# Side-chain substitutions in a minibinder against a SnoaL-like protein

The target is a SnoaL-like domain-containing protein from Streptomycetaceae, possibly one domain of a longer chain, and the binder is a helical miniprotein of 71 residues.

Target sequence: MAENETFVRDLFRAWNDRDYDSIAGSVAPDCTLVEEGSGRTLQGPEGFTQLAKAMFDAMPDGKFTLDHLTSQGDRVVVEYTGSGTQTGDLVLHAGTVPATGQHVTVHACDIYEVRDGKIQEGRAYLDTGALMSQLGLTEELRG

Starting binder: SEEEEEEEFYFYFDIFVLKYLALLARAQPKGSPKRKKYRKAGKKFLRKAFKNYHSPESKRLYRKLMRLLNQ

A model of the two together, with the target as the first chain:
């Protein structure tokens, strides 16, 4: 198993364990991860840990399952499934999504550049179309 | 500027969240406490997310999203 693949497997274990210190330690200070579907950007170790805390506070049963992992050199492609039930409030930068009780499953693909034992940059591609279908969002909502 | 670019990134995400809150509200019975809760959360979020966006396009989108939350 390539060293960078082991690194990403350990990162996903840290997420599932709510090990915020290990999550922070896995991210370069100037790292930017761009979530392409929404345009949301995570900046550095704080961005990653704040997201993780917000998600797991909202979804205490939240879990990430690593589906496929491929690497070449510094570049790692990880396909994964996230799932959880929103039994808590989701606190975001502009406000709060109150608890919904809804269970969601999302499939995603992240692409990382990994150097010096840290994520230096990345992009995330979530299947937001499937997520919107699960949440009942349709073309009618766009007006 | 860097500040404008950061706000633009959050802006698309914020629209997704607002549509979700509108859907959550519409799924509740008219007049119910939960419908009021989701609508209130949505309106608060809408005002903060659009605080710095004043173009004619942004104003049209703001009214559309407010209408969606009020239905």
């Amino acid at each position: 198993m390539a060293e960078n693949e082991t690194f990403v497997r350990d990162l996903f274990r840290a997420w599932n364990d709510r090990d915020y210190d290990s999550i922070a330690g896995s991210v370069a200070p100037d790292c930017t991860l761009v979530e392409e579907g929404s345009g949301r950007t995570l900046q550095g170790p704080e961005g990653f840990t704040q997201l993780a805390k917000a998600m797991f506070d909202a979804m205490p049963d939240g879990k990430f399952t690593l589906d496929h992992l491929t690497s070449q050199g510094d570049r790692v492609v990880v396909e994964y499934t996230g799932s959880g039930t929103q039994t808590g409030d989701l606190v975001l930068h502009a406000g709060t999504v109150p608890a919904t009780g809804q269970h969601v499953t999302v499939h995603a693909c992240d692409i990382y550049e990994v150097r010096d034992g840290k994520i230096q940059e990345g992009r995330a591609y979530l299947d937001t179309g499937a997520l919107m279908s699960q949440l009942g969002l349709t073309e009618e909502l766009r007006g | 500027s860097e500040e404008e670019e950061e706000e633009e990134f959050y802006f698309y995400f914020d629209i997704f969240v607002l549509k979700y809150l509108a859907l959550l509200a519409r799924a509740q019975p008219k007049g119910s406490p939960k419908r009021k809760k989701y609508r209130k959360a949505g309106k608060k979020f809408l005002r903060k997310a659009f605080k710095n966006y004043h173009s004619p396009e942004s104003k049209r989108l703001y009214r559309k999203l407010m209408r969606l939350l009020n239905q």

The site on the target spans strand and loop residues from L92 to Q102, a loop around S38, and a largely helical stretch from M132 to L141. Much of it is nonpolar, with H93, T100, Q102 and E140 offering polar partners. The binder's first helix lies across this surface, its second meets target residues 92 to 99, and its third reaches L141.

All structures and effects on binding described here are predicted by computation, with no experimental measurement behind them. Each mutant is compared with the template, meaning the best design up to that point.

## L24→K

Replacing L24 in the binder's first helix with lysine is predicted to be damaging. The leucine rests against target T100, and the lysine keeps this contact while adding a hydrogen bond to Q102. However, binder Y20 loses its own bond to Q102 and turns to T100, while binder F16 picks up target L135. The lysine may be displacing a better partner for Q102, so a new hydrogen bond need not be a net gain. L24 stays.

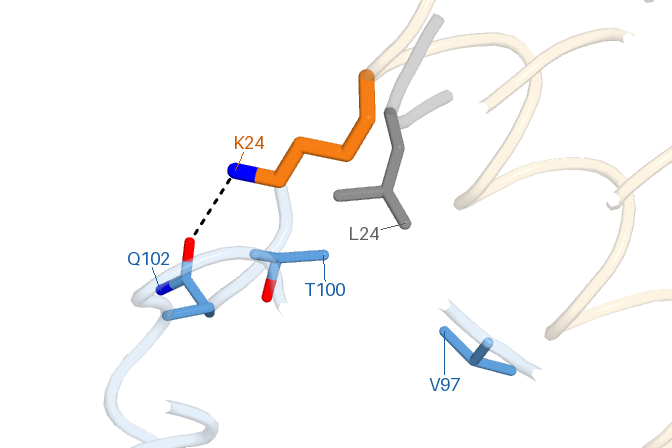
L24→K beside target V97, T100 and Q102, with the old side chain in gray, the new one in orange and target residues in blue. Each close-up shows one of several predicted models, with close polar atoms joined by dashes; the text counts only contacts that most of the models share.

## Y20→A

The substitution Y20→A, also in the first helix, is predicted to destabilize the complex severely, and no reliable binding mode emerges. The tyrosine lies against target V97 and L135 and hydrogen-bonds to Q102. Alanine's methyl group can neither span those nonpolar residues nor supply the bond, which probably explains the loss.

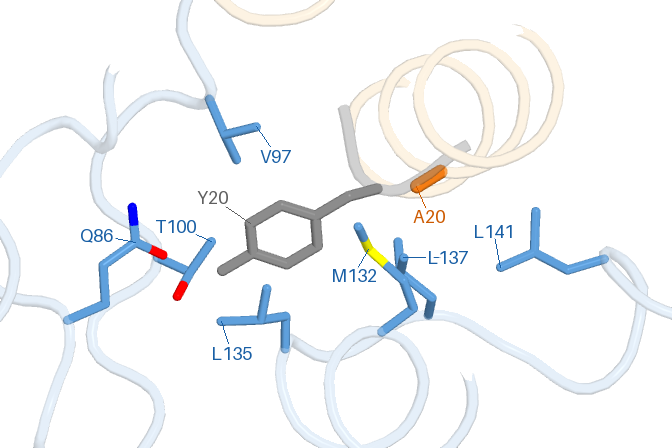
Y20→A among target residues including V97, T100, M132 and L135.

## F16→V

Valine in place of F16 is predicted to be highly damaging, leaving the binder's position uncertain. In the template, the phenylalanine extends from the first helix to target M132. Valine is also hydrophobic, but it is short, and its branch close to the backbone suits helices poorly. Nonpolar character alone seems insufficient here.

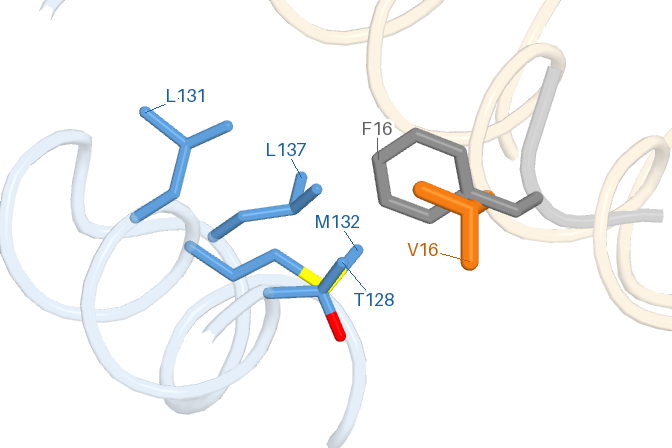
F16→V near target T128, L131, M132 and L137.

## Y38→M

In the second helix, Y38→M is predicted to destabilize the complex greatly, and the mutant cannot be placed on the target with confidence. The tyrosine sits against target P98 and hydrogen-bonds to the backbone of A99. Aromatic rings stack well on proline, and methionine offers neither a ring nor a hydroxyl. Either omission could be responsible.

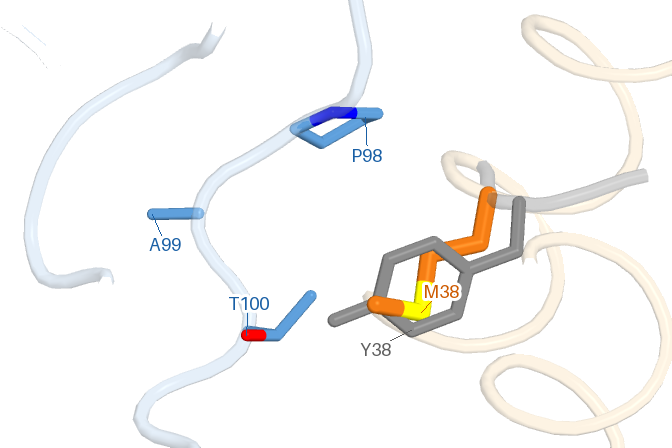
Y38→M next to target P98, A99 and T100.

## L68→K

Lysine at position 68, in the third helix, is predicted to be advantageous. The original leucine touches target L141, whereas the lysine forms a salt bridge with the adjacent E140. At this edge of the site, pairing with an acidic group appears to be worth more than the nonpolar contact given up. This mutant becomes the template.

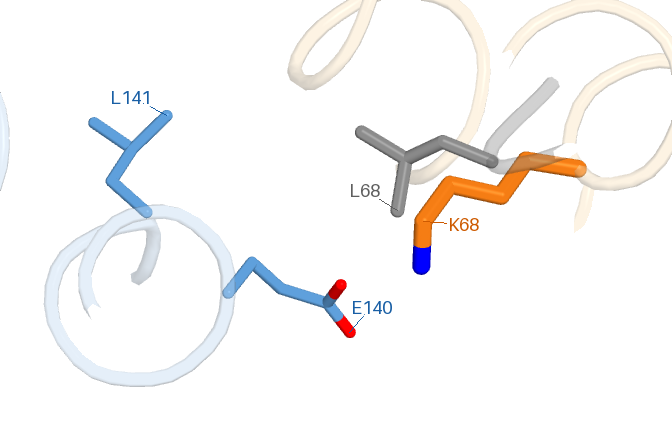
L68→K with target E140 and L141.

## R26→L

The substitution R26→L is predicted to be strongly damaging and yields no dependable model of the complex. In the current template, this first-helix arginine also forms a salt bridge with target E140. Leucine removes the positive charge and presents a hydrocarbon to a carboxylate, a likely mismatch. The arginine is retained.

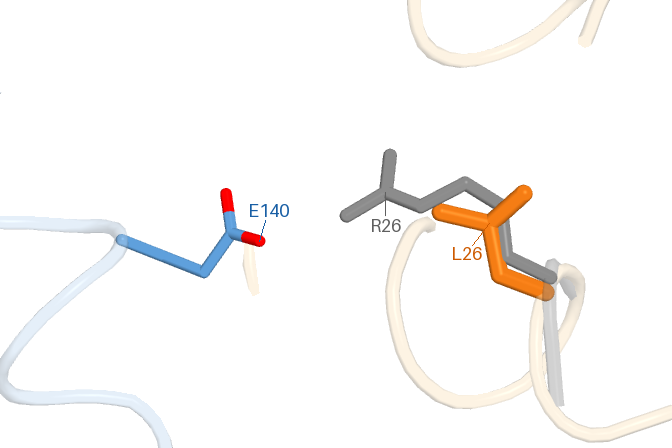
R26→L near target E140, with the mutant laid onto the template's pose.

## F45→T

Changing F45 to threonine is predicted to destabilize the complex sharply, to the point that the docking becomes uncertain. From the second helix, the phenylalanine covers target L92, A94 and G95. Alanine and glycine have little or no side chain, so a broad ring can lie close against them. The small, polar threonine presumably leaves that surface uncovered.

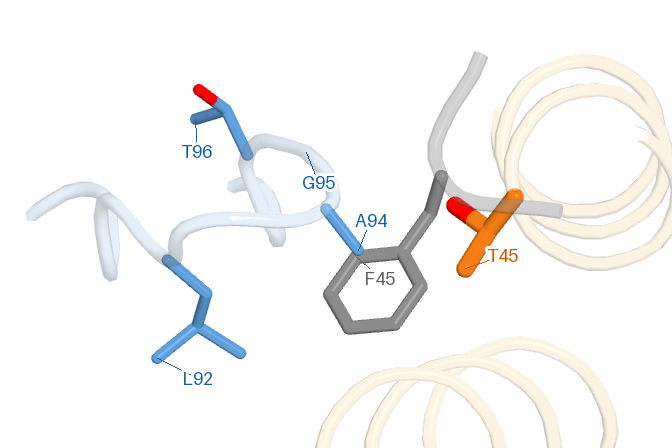
F45→T facing target L92, A94, G95 and T96.

## K19→L

Leucine in place of K19, in the first helix, is predicted to stabilize the complex. The lysine lies against target L141, while the leucine only grazes L137 and L141, so closer packing does not account for the gain. Removing a charge from beside these nonpolar residues may help, as may leucine's preference for helices. L19 joins K68 in the template.

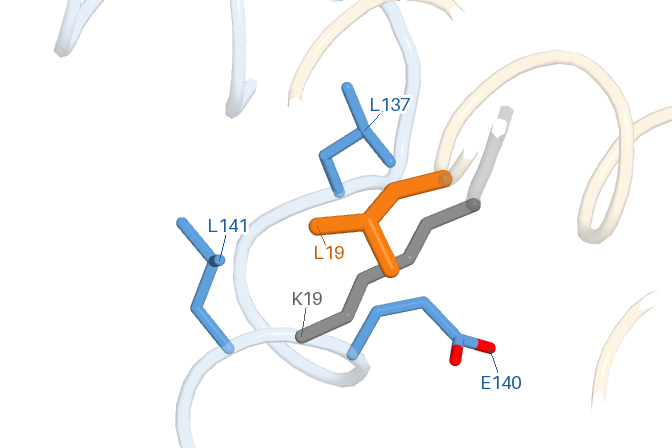
K19→L alongside target L137, E140 and L141.

## Y53→R

The substitution Y53→R, in a binder loop, is predicted to be damaging. Neither side chain holds a lasting contact with the target, yet the interface shifts. Binder F9, F13 and Y20 lose touch with target G39, S38 and V97, respectively, while binder F45 gains T96. The effect is probably indirect, perhaps through the way the helices sit together. Y53 is kept.

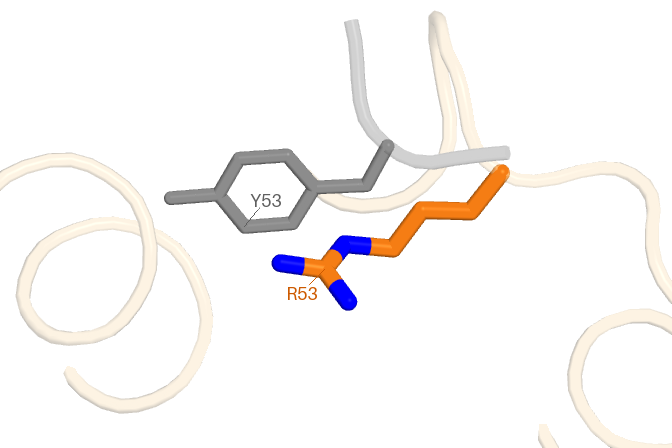
Y53→R, with no target residue close enough to be drawn.

## Y20→A with L19 and K68

Made in the template carrying L19 and K68, Y20→A is again predicted to be severely damaging, with no credible bound arrangement. The tyrosine now touches target T100 and L137 as well as V97 and L135, and it still bonds to Q102. The gains elsewhere do not compensate for removing a residue that seems to link the target's strand and helical surfaces.

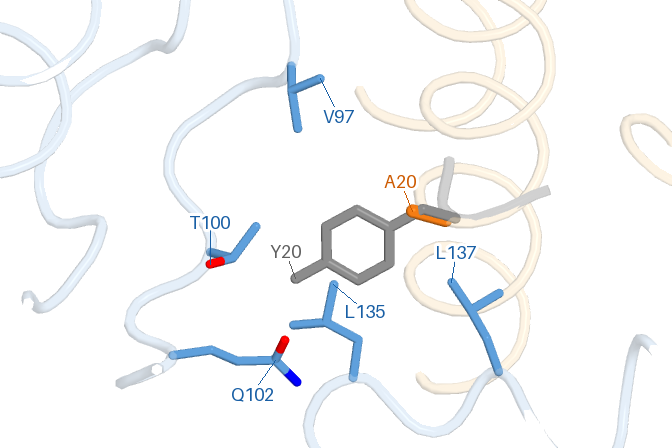
Y20→A near target V97, T100, Q102, L135 and L137, with the mutant laid onto the template's pose.

## R26→I

Isoleucine at position 26 is predicted to destabilize the complex greatly, and the binder again has no well-defined placement. Like leucine, it cannot replace arginine's salt bridge to target E140. That two differently shaped hydrocarbons fare alike suggests that the difficulty lies in the loss of charge or polarity.

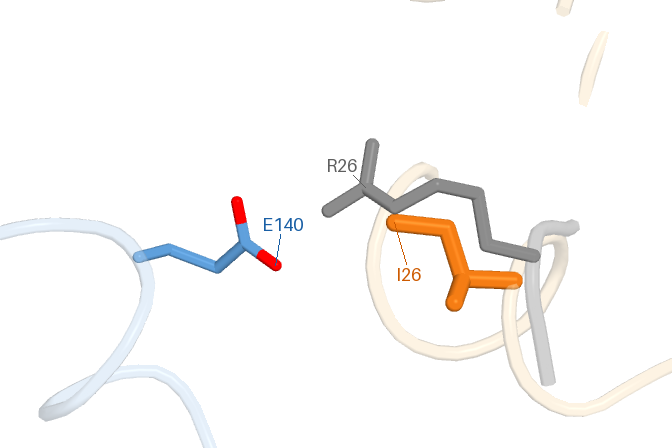
R26→I near target E140, with the mutant laid onto the template's pose.

## F9→P

Proline in place of F9, toward the start of the first helix, is predicted to be advantageous. The phenylalanine touches target G39, whereas the proline has no persistent partner, so the contacts do not explain the improvement. Proline usually disrupts the middle of a helix but can suit its first turn, and it might alter where this one begins. P9 is carried into the template.

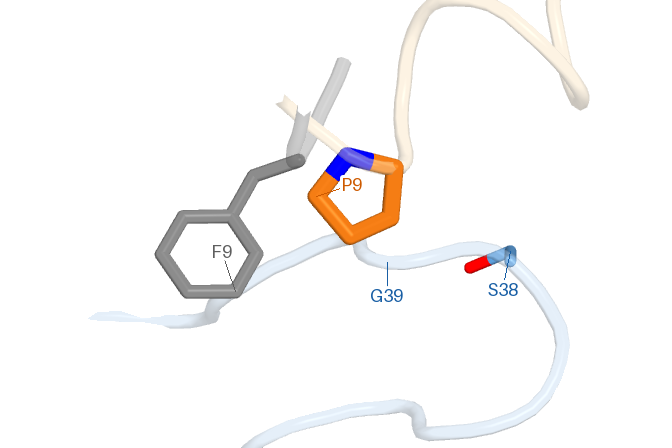
F9→P near target S38 and G39.

## F13→N

The substitution F13→N is predicted to be very damaging, and no convincing complex is obtained. One turn along the helix from position 9, this phenylalanine lies against target S38 and L92. Asparagine is smaller and polar, and it probably cannot cover the leucine as the ring does.

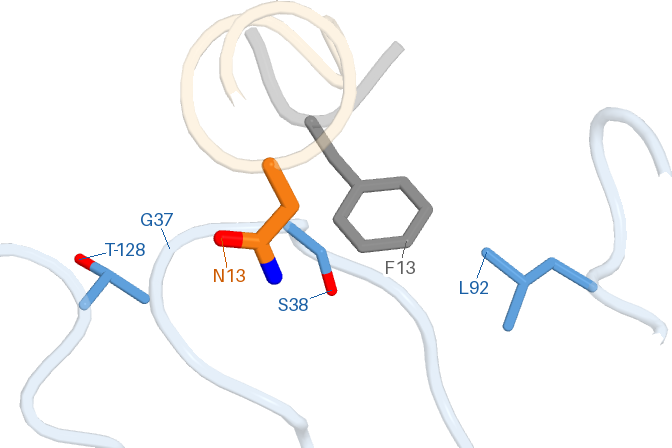
F13→N among target G37, S38, L92 and T128.

## K64→R

In the third helix, K64→R is predicted to be tolerated, with essentially no change. Neither residue engages the target consistently, and both are long and positively charged, so the exchange has little to disturb. The template keeps K64.

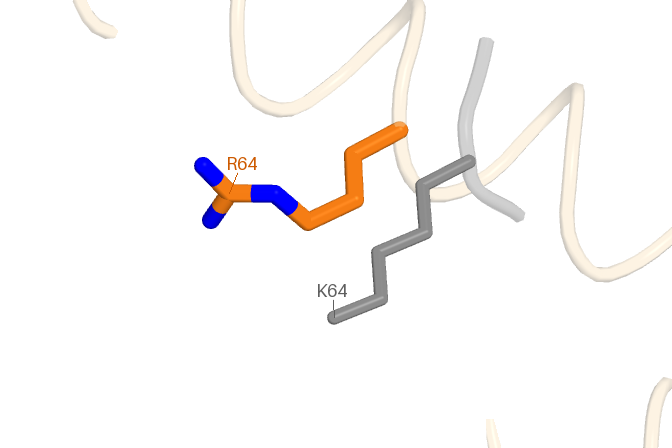
K64→R, with no target residue near enough to be shown.

## F13→R

Arginine at position 13 is predicted to destabilize the complex severely, leaving the binding mode unresolved. It has ample length to reach target S38 and L92, but it brings a charge where phenylalanine provides a nonpolar face, and target R40 nearby may repel it. Taken with the asparagine mutant, this points to a need for hydrophobic bulk.

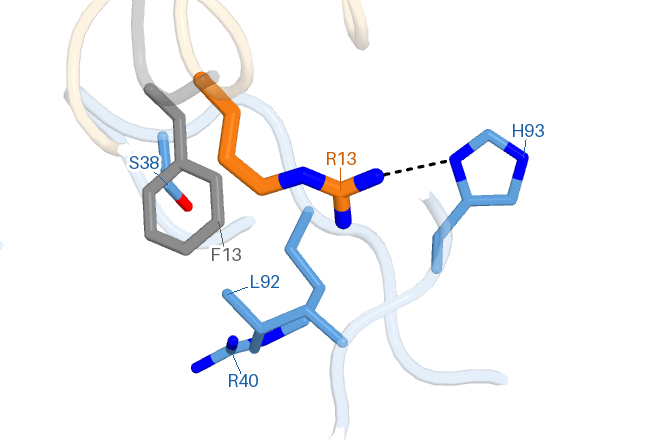
F13→R beside target S38, R40, L92 and H93.

## F16→M

Methionine in place of F16 is predicted to be tolerated, performing about as well as the template. The phenylalanine here touches target M132 and L141, while the methionine keeps M132 and exchanges L141 for T128. Set against the valine result in an earlier template, this suggests that nonpolar reach matters more than an aromatic ring. With no clear gain, F16 stays.

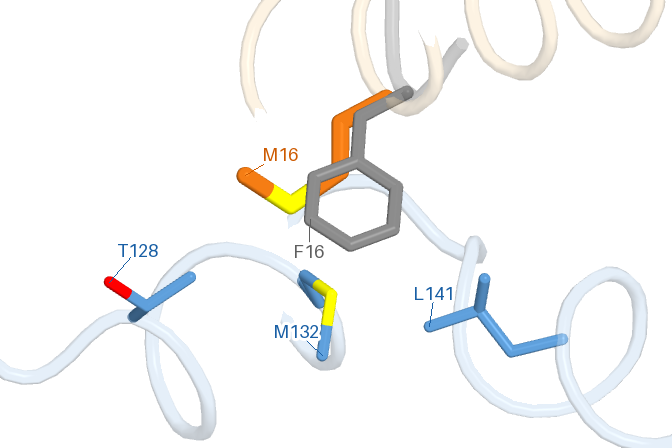
F16→M with target T128, M132 and L141.

## R26→K

The substitution R26→K is predicted to be tolerated, leaving the design about level with the template. The lysine does not maintain arginine's salt bridge to target E140, or any other steady contact, so that particular bridge appears dispensable. What arginine and lysine share, and leucine and isoleucine lack, is a long side chain with a positive tip, which may suit the surroundings of E140 even without direct pairing. R26 is retained.

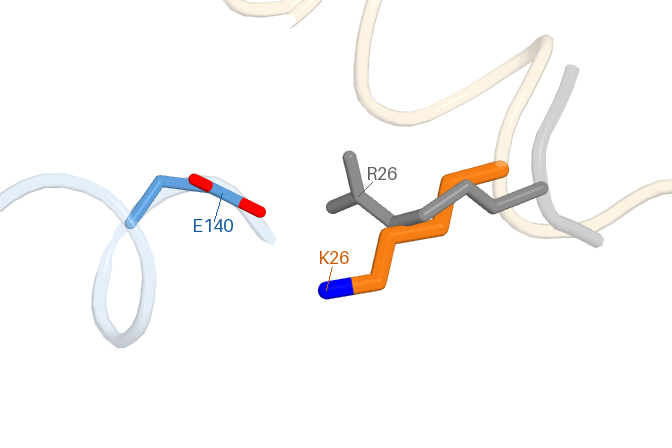
R26→K near target E140.

## The resulting design

The best design combines F9→P, K19→L and L68→K. It is predicted to be much more favorable than the starting binder, and its interface is modelled with confidence.

Final binder: SEEEEEEEPYFYFDIFVLLYLALLARAQPKGSPKRKKYRKAGKKFLRKAFKNYHSPESKRLYRKLMRKLNQ

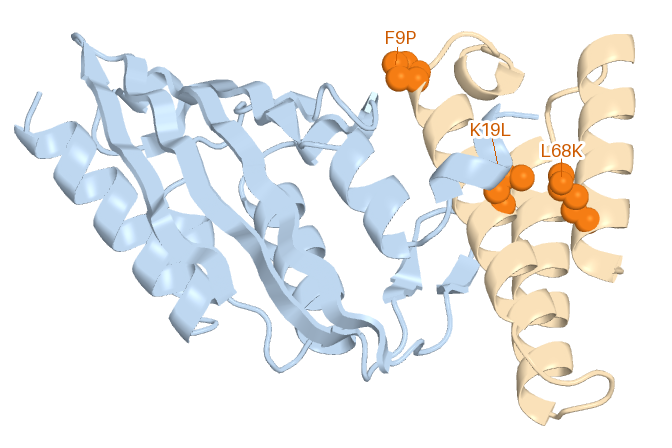
The whole final complex, with the target in pale blue, the binder in pale orange and the side chains that differ from the start as orange spheres.

## What the predictions favor against this target

The predictions favor large side chains at binder positions 13, 16, 20, 38 and 45. Phenylalanines at 13 and 45 flank target L92, with F45 also covering A94 and G95. Position 16 calls for a long nonpolar residue, phenylalanine or methionine, that reaches target M132. Tyrosines at 20 and 38 combine packing with a hydrogen bond, Y20 joining target V97 and L135 while bonding to Q102, and Y38 lying on P98 while bonding to the A99 backbone.

Around this core, positive residues are favored near target E140, with lysine at binder position 68 and arginine or lysine at 26. Leucine is preferred to lysine at 19 and 24. Proline is preferred to phenylalanine at 9, for reasons the contacts leave open.

The changes predicted to weaken binding most, and so the ones to avoid, are shrinking the core side chains, removing the ring and hydroxyl at 38, making position 13 polar or charged, and placing a branched hydrocarbon at 26. Residues away from the target also deserve care, since replacing binder Y53 with arginine is predicted to disturb an interface with which it has no steady contact.